The binder covered a surface of the DUF1292 domain-containing protein from Eggerthia catenaformis made up of the C-terminal helix, neighboring strands and a charged loop.

Target sequence: MPKQIQTMTFDNKTYEIIGIFEYEEKEYIALLTNDKKEDVYLFEYYQENNHYELFDIPDDIFDDVAEEFEFIVENQLFD

Starting 76-residue minibinder: MSLLTEILALMIRLVSAIKTGEDPEVIAELAEELQEKYEELREAVESGEISENNILARFLFRMFDKVIALYEKSQQ

Predicted starting complex, target first:
């Protein structure tokens, strides 16, 4: 668990970064909305020179990526 | 810090405290704080403020049972 909360801002909205992880040689990011709804979004994540891009995860692999996220978080919890 | 990440952080902290044999008072305070925040989560989901389909919330519901079971075993 990071010692500080990391955030990301785009489209004039701020999101809490709850995880950046690798799955099958691609990187993904889990974002939490900074409001009372606390919706969670998963995106394919690319970062280059303090610039980043987010892409939709294809529907056919979305559940697999979500499972990897849960696996990583569970390992952090019990390790 | 959002409610969901607060709960996750408390779970991590409590499990770590149990595993490393921290002061029983610290462990009990962490468990109490976790239970209070968990009730806040249950209320937020019941009211519809947080979606019941939220993947992190569903994960935390599953993990809460495991963390509490670990805590109860540590008290035996």
């Amino acid at each position: 668990m990071p010692k500080q909360i990391q955030t990301m801002t785009f489209d004039n909205k701020t999101y809490e970064i709850i995880g950046i992880f690798e799955y099958e040689e691609k990187e993904y990011i889990a974002l939490l909305t900074n409001d009372k709804k606390e919706d969670v979004y998963l995106f394919e994540y690319y970062q280059e020179n303090n610039h980043y891009e987010l892409f939709d995860i294809p529907d056919d692999i979305f559940d697999d990526v979500a499972e990897e996220f849960e696996f990583i978080v569970e390992n952090q919890l019990f390790d | 810090m959002s409610l969901l990440t607060e709960i996750l952080a408390l779970m991590i902290r409590l499990v770590s405290a149990i595993k490393t044999g921290e002061d029983p008072e610290v462990i009990a305070e962490l468990a109490e704080e976790l239970q209070e925040k968990y009730e806040e989560l249950r209320e937020a989901v019941e009211s519809g403020e947080i979606s019941e389909n939220n993947i992190l919330a569903r994960f935390l519901f599953r993990m809460f049972d495991k963390v509490i079971a670990l805590y109860e075993k540590s008290q035996q």

All structures and binding effects described here were inferred by computation, not observed. Each candidate changed the binder and was compared with the baseline, the best design up to that point.

## Candidate 1: V67->W

V67, in the binder's third helix, rested against target L77 and F78. According to the structural model, V67->W greatly decreased binding. No reliable bound arrangement emerged, possibly because the indole was too large for the space valine had filled.

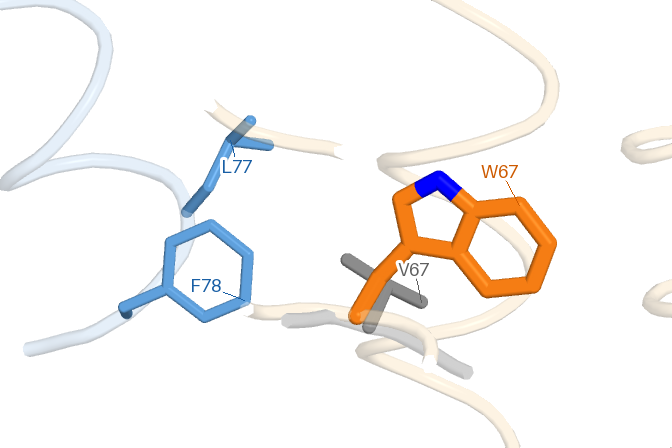
V67->W beside target L77 and F78, with the old side chain gray, the new one orange and target residues blue. Throughout, dashed lines are the polar contacts of just the one model drawn; the description keeps to bonds found in a majority of the models.

## Candidate 2: K19->I

K19, in the first helix, hydrogen-bonded to the backbone of target F78. With K19->I introduced, predicted affinity fell sharply. The binder's placement became uncertain. Isoleucine's side chain cannot donate a hydrogen bond, so a polar anchor was probably lost.

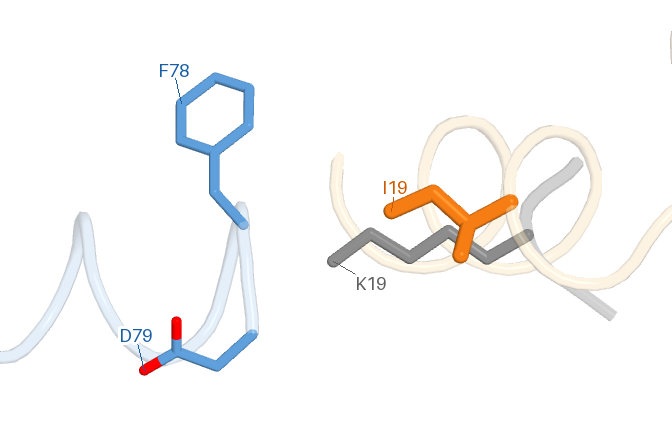
K19->I near target F78 and D79.

## Candidate 3: L8->K

L8, in the first helix, lay against target V73. According to the prediction, the L8->K variant bound far worse than the baseline. The model found no convincing complex, perhaps reflecting the cost of burying a charge against a nonpolar surface.

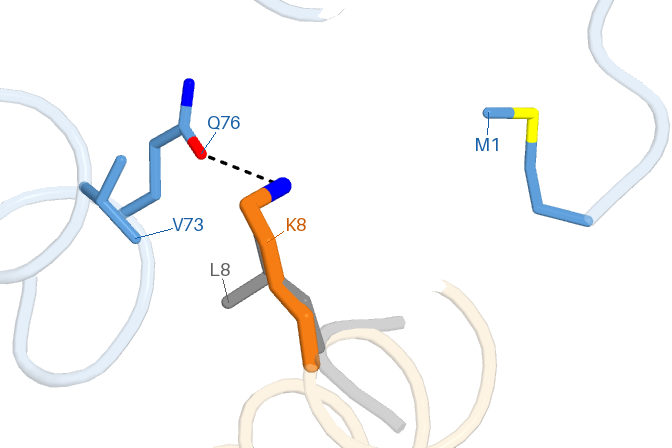
L8->K near target M1, V73 and Q76.

## Candidate 4: F59->M

F59, in the third helix, touched target E70, V73 and E74. In the model, F59->M decreased binding. Methionine met target F69, E70 and V73. Despite gains elsewhere, binder V15 lost target F78 and binder I55 lost target L42, suggesting that the flexible side chain unsettled the surrounding fit.

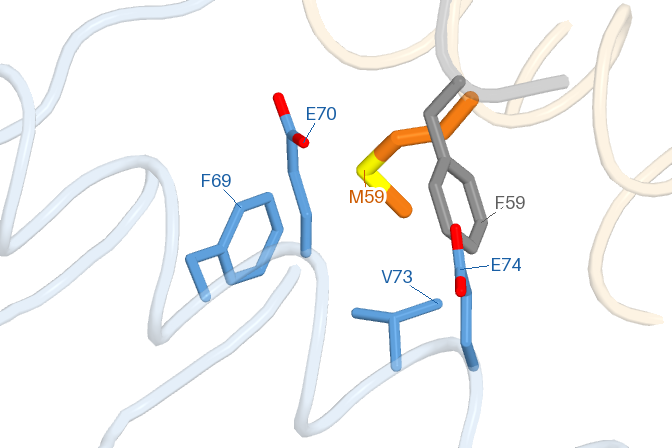
F59->M among target F69, E70, V73 and E74.

## Candidate 5: M63->L

M63, in the third helix, contacted target E74, L77 and F78. With M63->L in place, computed affinity fell. No dependable structure was available to explain this, though branched leucine may have fitted less easily among these particular neighbors.

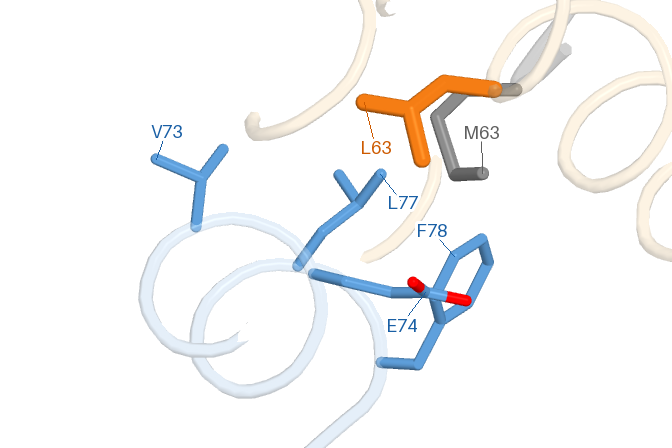
M63->L near target V73, E74, L77 and F78.

## Candidate 6: I12->Q and I55->P

I12, in the first helix, touched target L77, while I55, in the third, nestled against target V40, L42 and F69. The I12->Q, I55->P variant was predicted to bind far worse than the baseline, and its position was unresolved. Proline could have disturbed the helix and its hydrophobic contacts, but this pairing did not isolate it.

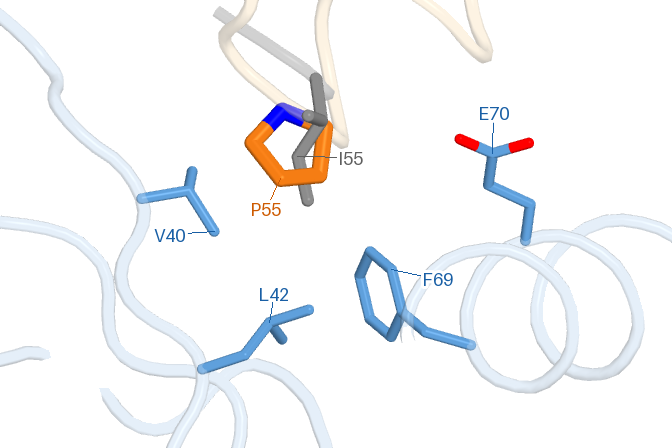
I55->P near target V40, L42, F69 and E70.

## Candidate 7: M11->V

M11, in the first helix, reached target L77. According to the model, M11->V greatly decreased binding. The complex was poorly defined. Valine is shorter and less suited to helices, and plausibly could not span the gap.

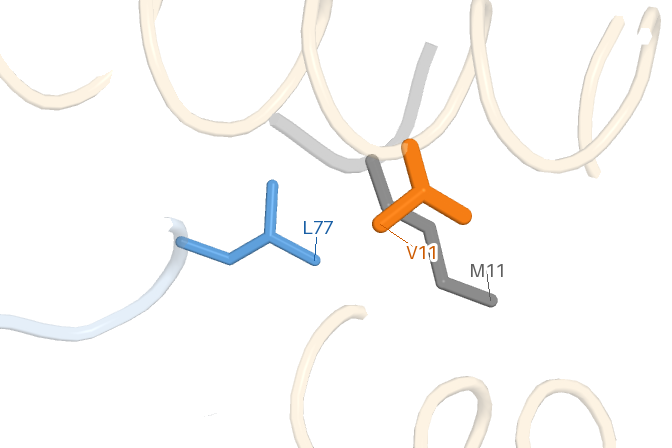
M11->V beside target L77.

## Candidate 8: M63->F and V67->Y

M63 and V67 both touched target L77 and F78, and M63 also met target E74. With M63->F and V67->Y introduced, predicted affinity dropped steeply. No trustworthy arrangement was found. Crowding by the rings would fit the result for V67->W, although either change could have been responsible.

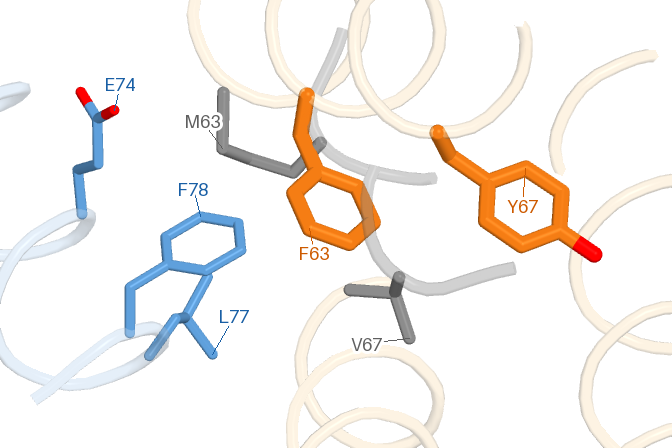
M63->F and V67->Y near target E74, L77 and F78.

## Candidate 9: E49->L and I50->M

In the loop before the third helix, E49 touched target K36, and I50 only grazed target K36, K37 and E38. The prediction had the E49->L, I50->M variant binding worse than the baseline. L49 kept the contact with target K36, and M50 settled against target E38. Losing a negative charge near the lysines may have outweighed that added contact.

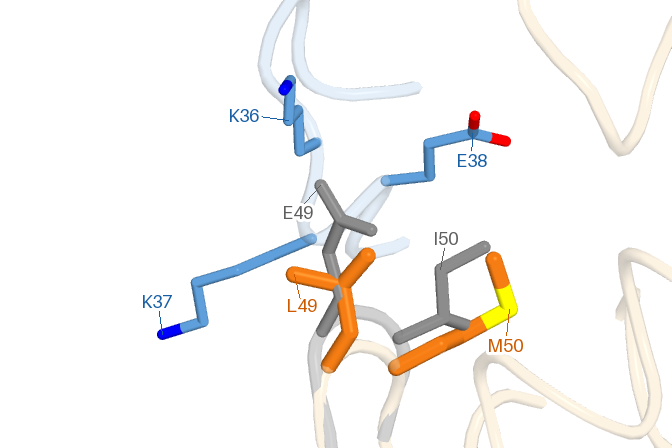
E49->L and I50->M beside target K36, K37 and E38.

## Candidate 10: R13->D

R13, in the first helix, had no lasting contact with the target. According to the structural model, R13->D increased binding. Aspartate made no lasting contact either, so the contacts did not explain the gain. This candidate became the baseline.

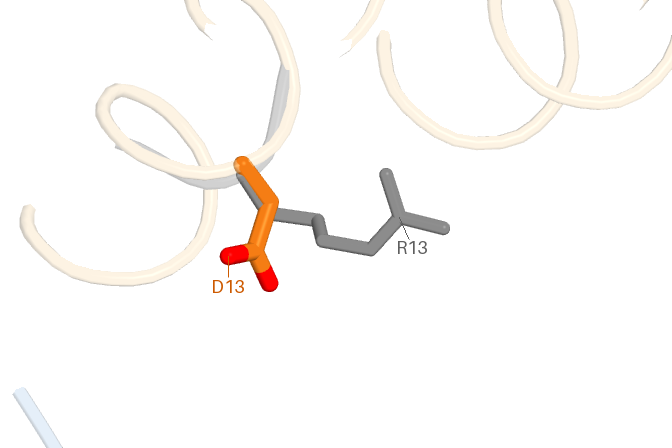
R13->D, with no target residue close enough to be drawn.

## Candidate 11: L56->F and F59->L

In the third helix, L56 merely brushed target I18 and V40, while F59 lay against target E70, V73 and E74. With L56->F and F59->L introduced, modelled affinity rose. F56 rested on target I18, and L59 kept phenylalanine's partners. Binder S2 gained a hydrogen bond to target E16, and binder K19 formed a salt bridge with target D79, though several contacts with target F78 lapsed. The ring at 56 may have filled spare hydrophobic space, but neither change was tested alone. Both were carried forward.

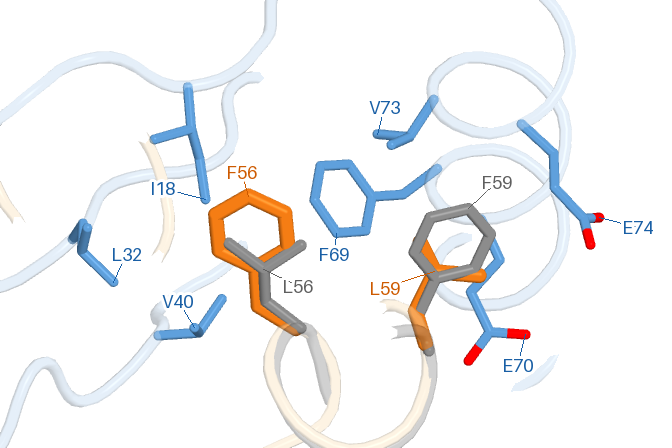
L56->F and F59->L among target I18, L32, V40, F69, E70, V73 and E74.

## Candidate 12: I50->D

Loop residue I50 sat loosely beside target K36, K37 and E38. According to the prediction, the I50->D variant bound much worse than the baseline. No clear complex formed in the model. Aspartate may have been repelled by target E38, or failed to support the binder's loop.

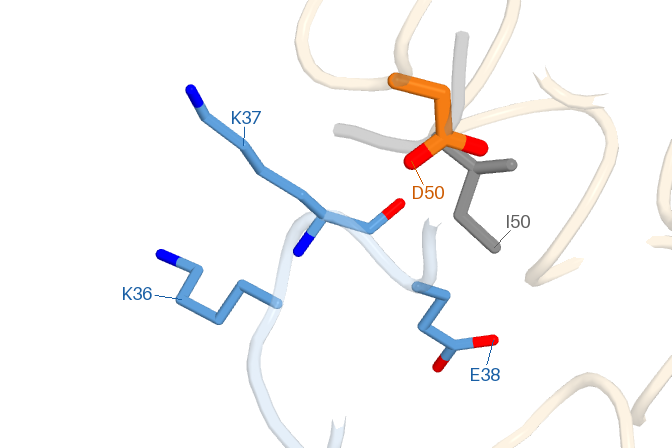
I50->D near target K36, K37 and E38.

## Candidate 13: I12->Q and D23->S

I12 now touched target Q76 and L77, while loop residue D23 had no persistent partner on the target. In the model, I12->Q with D23->S left binding essentially unaffected. Q12 still met target L77, and S23 stayed clear. Glutamine's apparent acceptability pointed toward proline as the problem in candidate 6, although the baselines differed. Neither change was kept.

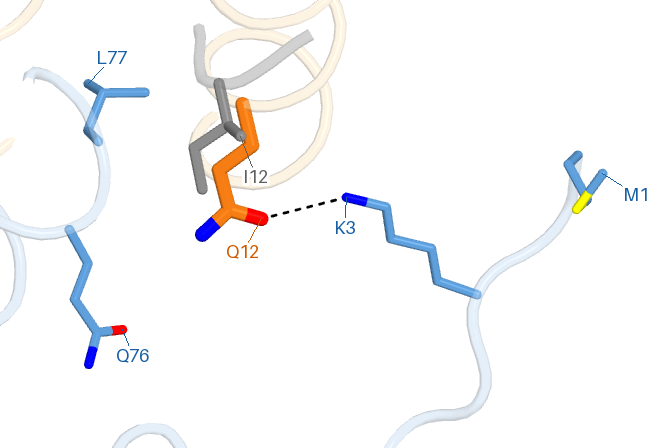
I12->Q near target M1, K3, Q76 and L77.

## Candidate 14: L3->V and I55->W

L3, at the start of the first helix, hydrogen-bonded through its backbone to target E38, and I55 contacted target V40, L42 and F69. With L3->V and I55->W introduced, predicted affinity fell sharply. V3 preserved the backbone bond. W55 touched target V40, F69 and E70 but not L42, suggesting that it was too bulky to seat properly, though L3->V may have contributed.

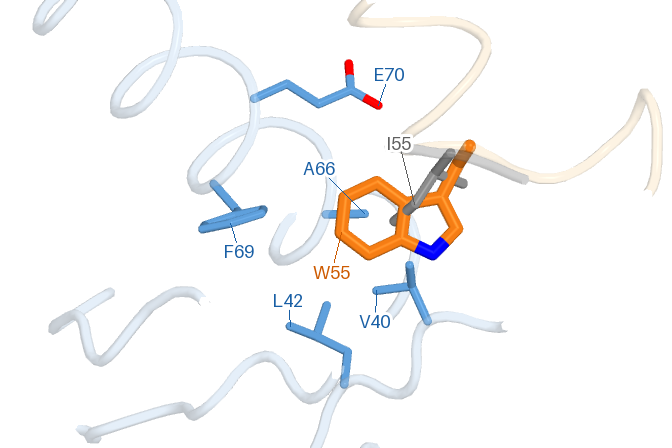
I55->W among target V40, L42, A66, F69 and E70.

## Candidate 15: T5->M and M63->L

T5, in the first helix, touched target M1 and hydrogen-bonded to target E16. M63 lay against target V73, E74 and L77. The T5->M, M63->L variant was predicted to bind better than the baseline. M5 reached target I5, I18 and L32, while L63 retained target E74 and L77. Binder L4 gained target L32, and binder V15 and K19 regained target F78, with K19 giving up its salt bridge.

The larger hydrophobic contact at 5 probably helped. M63->L alone had lowered predicted binding in candidate 5, so it was either outweighed here or better suited to its altered neighbors. Both changes entered the baseline.

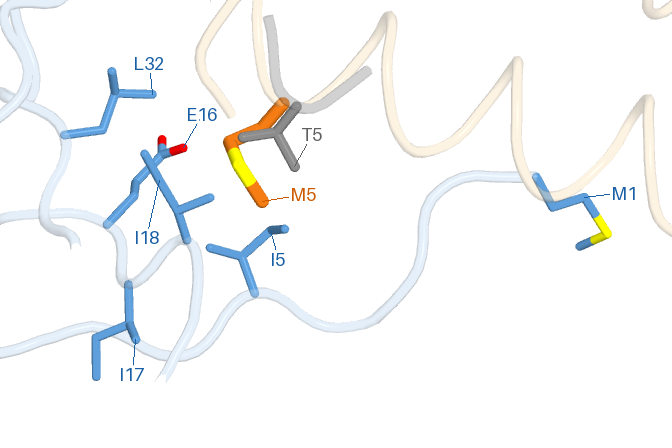
T5->M among target M1, I5, E16, I17, I18 and L32.

## Candidate 16: I50->V and R62->K

I50 now rested on target E38, and R62, in the third helix, formed a salt bridge with target E70. According to the structural model, I50->V with R62->K decreased binding. V50 only skimmed the target's loop, K62 scarcely reached target E70, and binder S2 no longer nestled against target E38. Both replacements were shorter, and lost reach at either position could explain the decline.

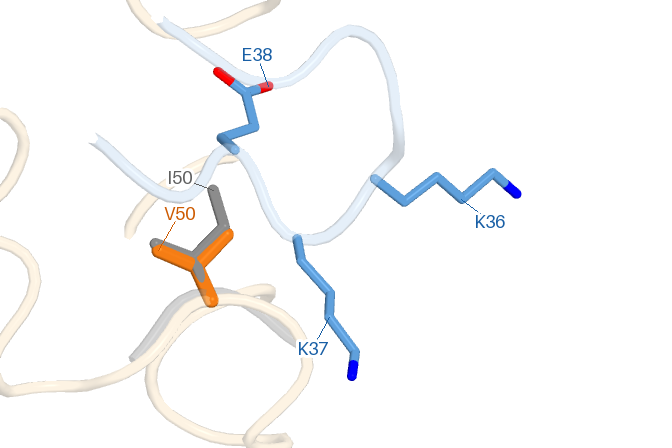
I50->V near target K36, K37 and E38.

## The resulting design

Candidate 15 was the best overall, carrying T5->M, R13->D, L56->F, F59->L and M63->L.

Final sequence: MSLLMEILALMIDLVSAIKTGEDPEVIAELAEELQEKYEELREAVESGEISENNIFARLLFRLFDKVIALYEKSQQ

It was predicted to bind far better than the starting design, with a confidently modelled interface. Here binder D13 formed a salt bridge with target K3, a contact not evident when that change was introduced.

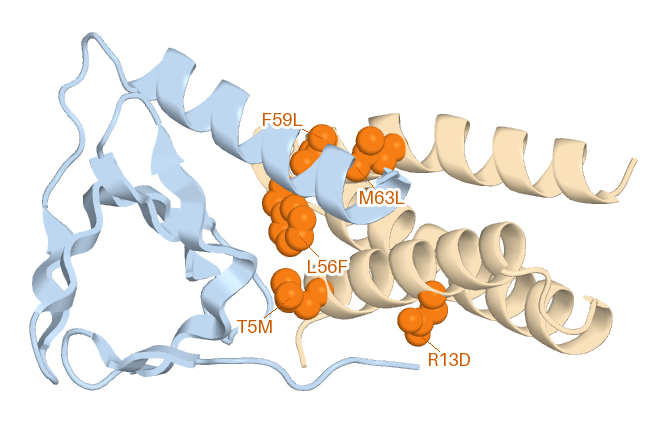
The final complex, with the target pale blue, the binder pale orange and side chains that differ from the start as orange spheres.

## What the target wanted

The predictions favored nonpolar side chains of the right size along the target's C-terminal helix: binder L8 and L59 against target V73, and binder M11, V15, L63 and V67 around target L77 and F78. Position 12 appeared to tolerate glutamine, and the preference at 63 may have depended on context. Over the target's strands, the favored design placed binder M5 and F56 against target I18, and binder I55 against target V40 and L42.

Around this core, the predictions favored keeping polar partners: binder K19 for the backbone of target F78, binder R62 and K66 for target E70 and E74, and the binder's N-terminal backbone for target E38. Aspartate was preferred to arginine at binder position 13, and isoleucine at 50 was never bettered.

The predictions argued against lysine at 8, valine at 11, isoleucine at 19, aspartate at 50, methionine at 59 and large rings at 67. Proline or tryptophan at 55 also looked unfavorable, though each was tested only alongside another change.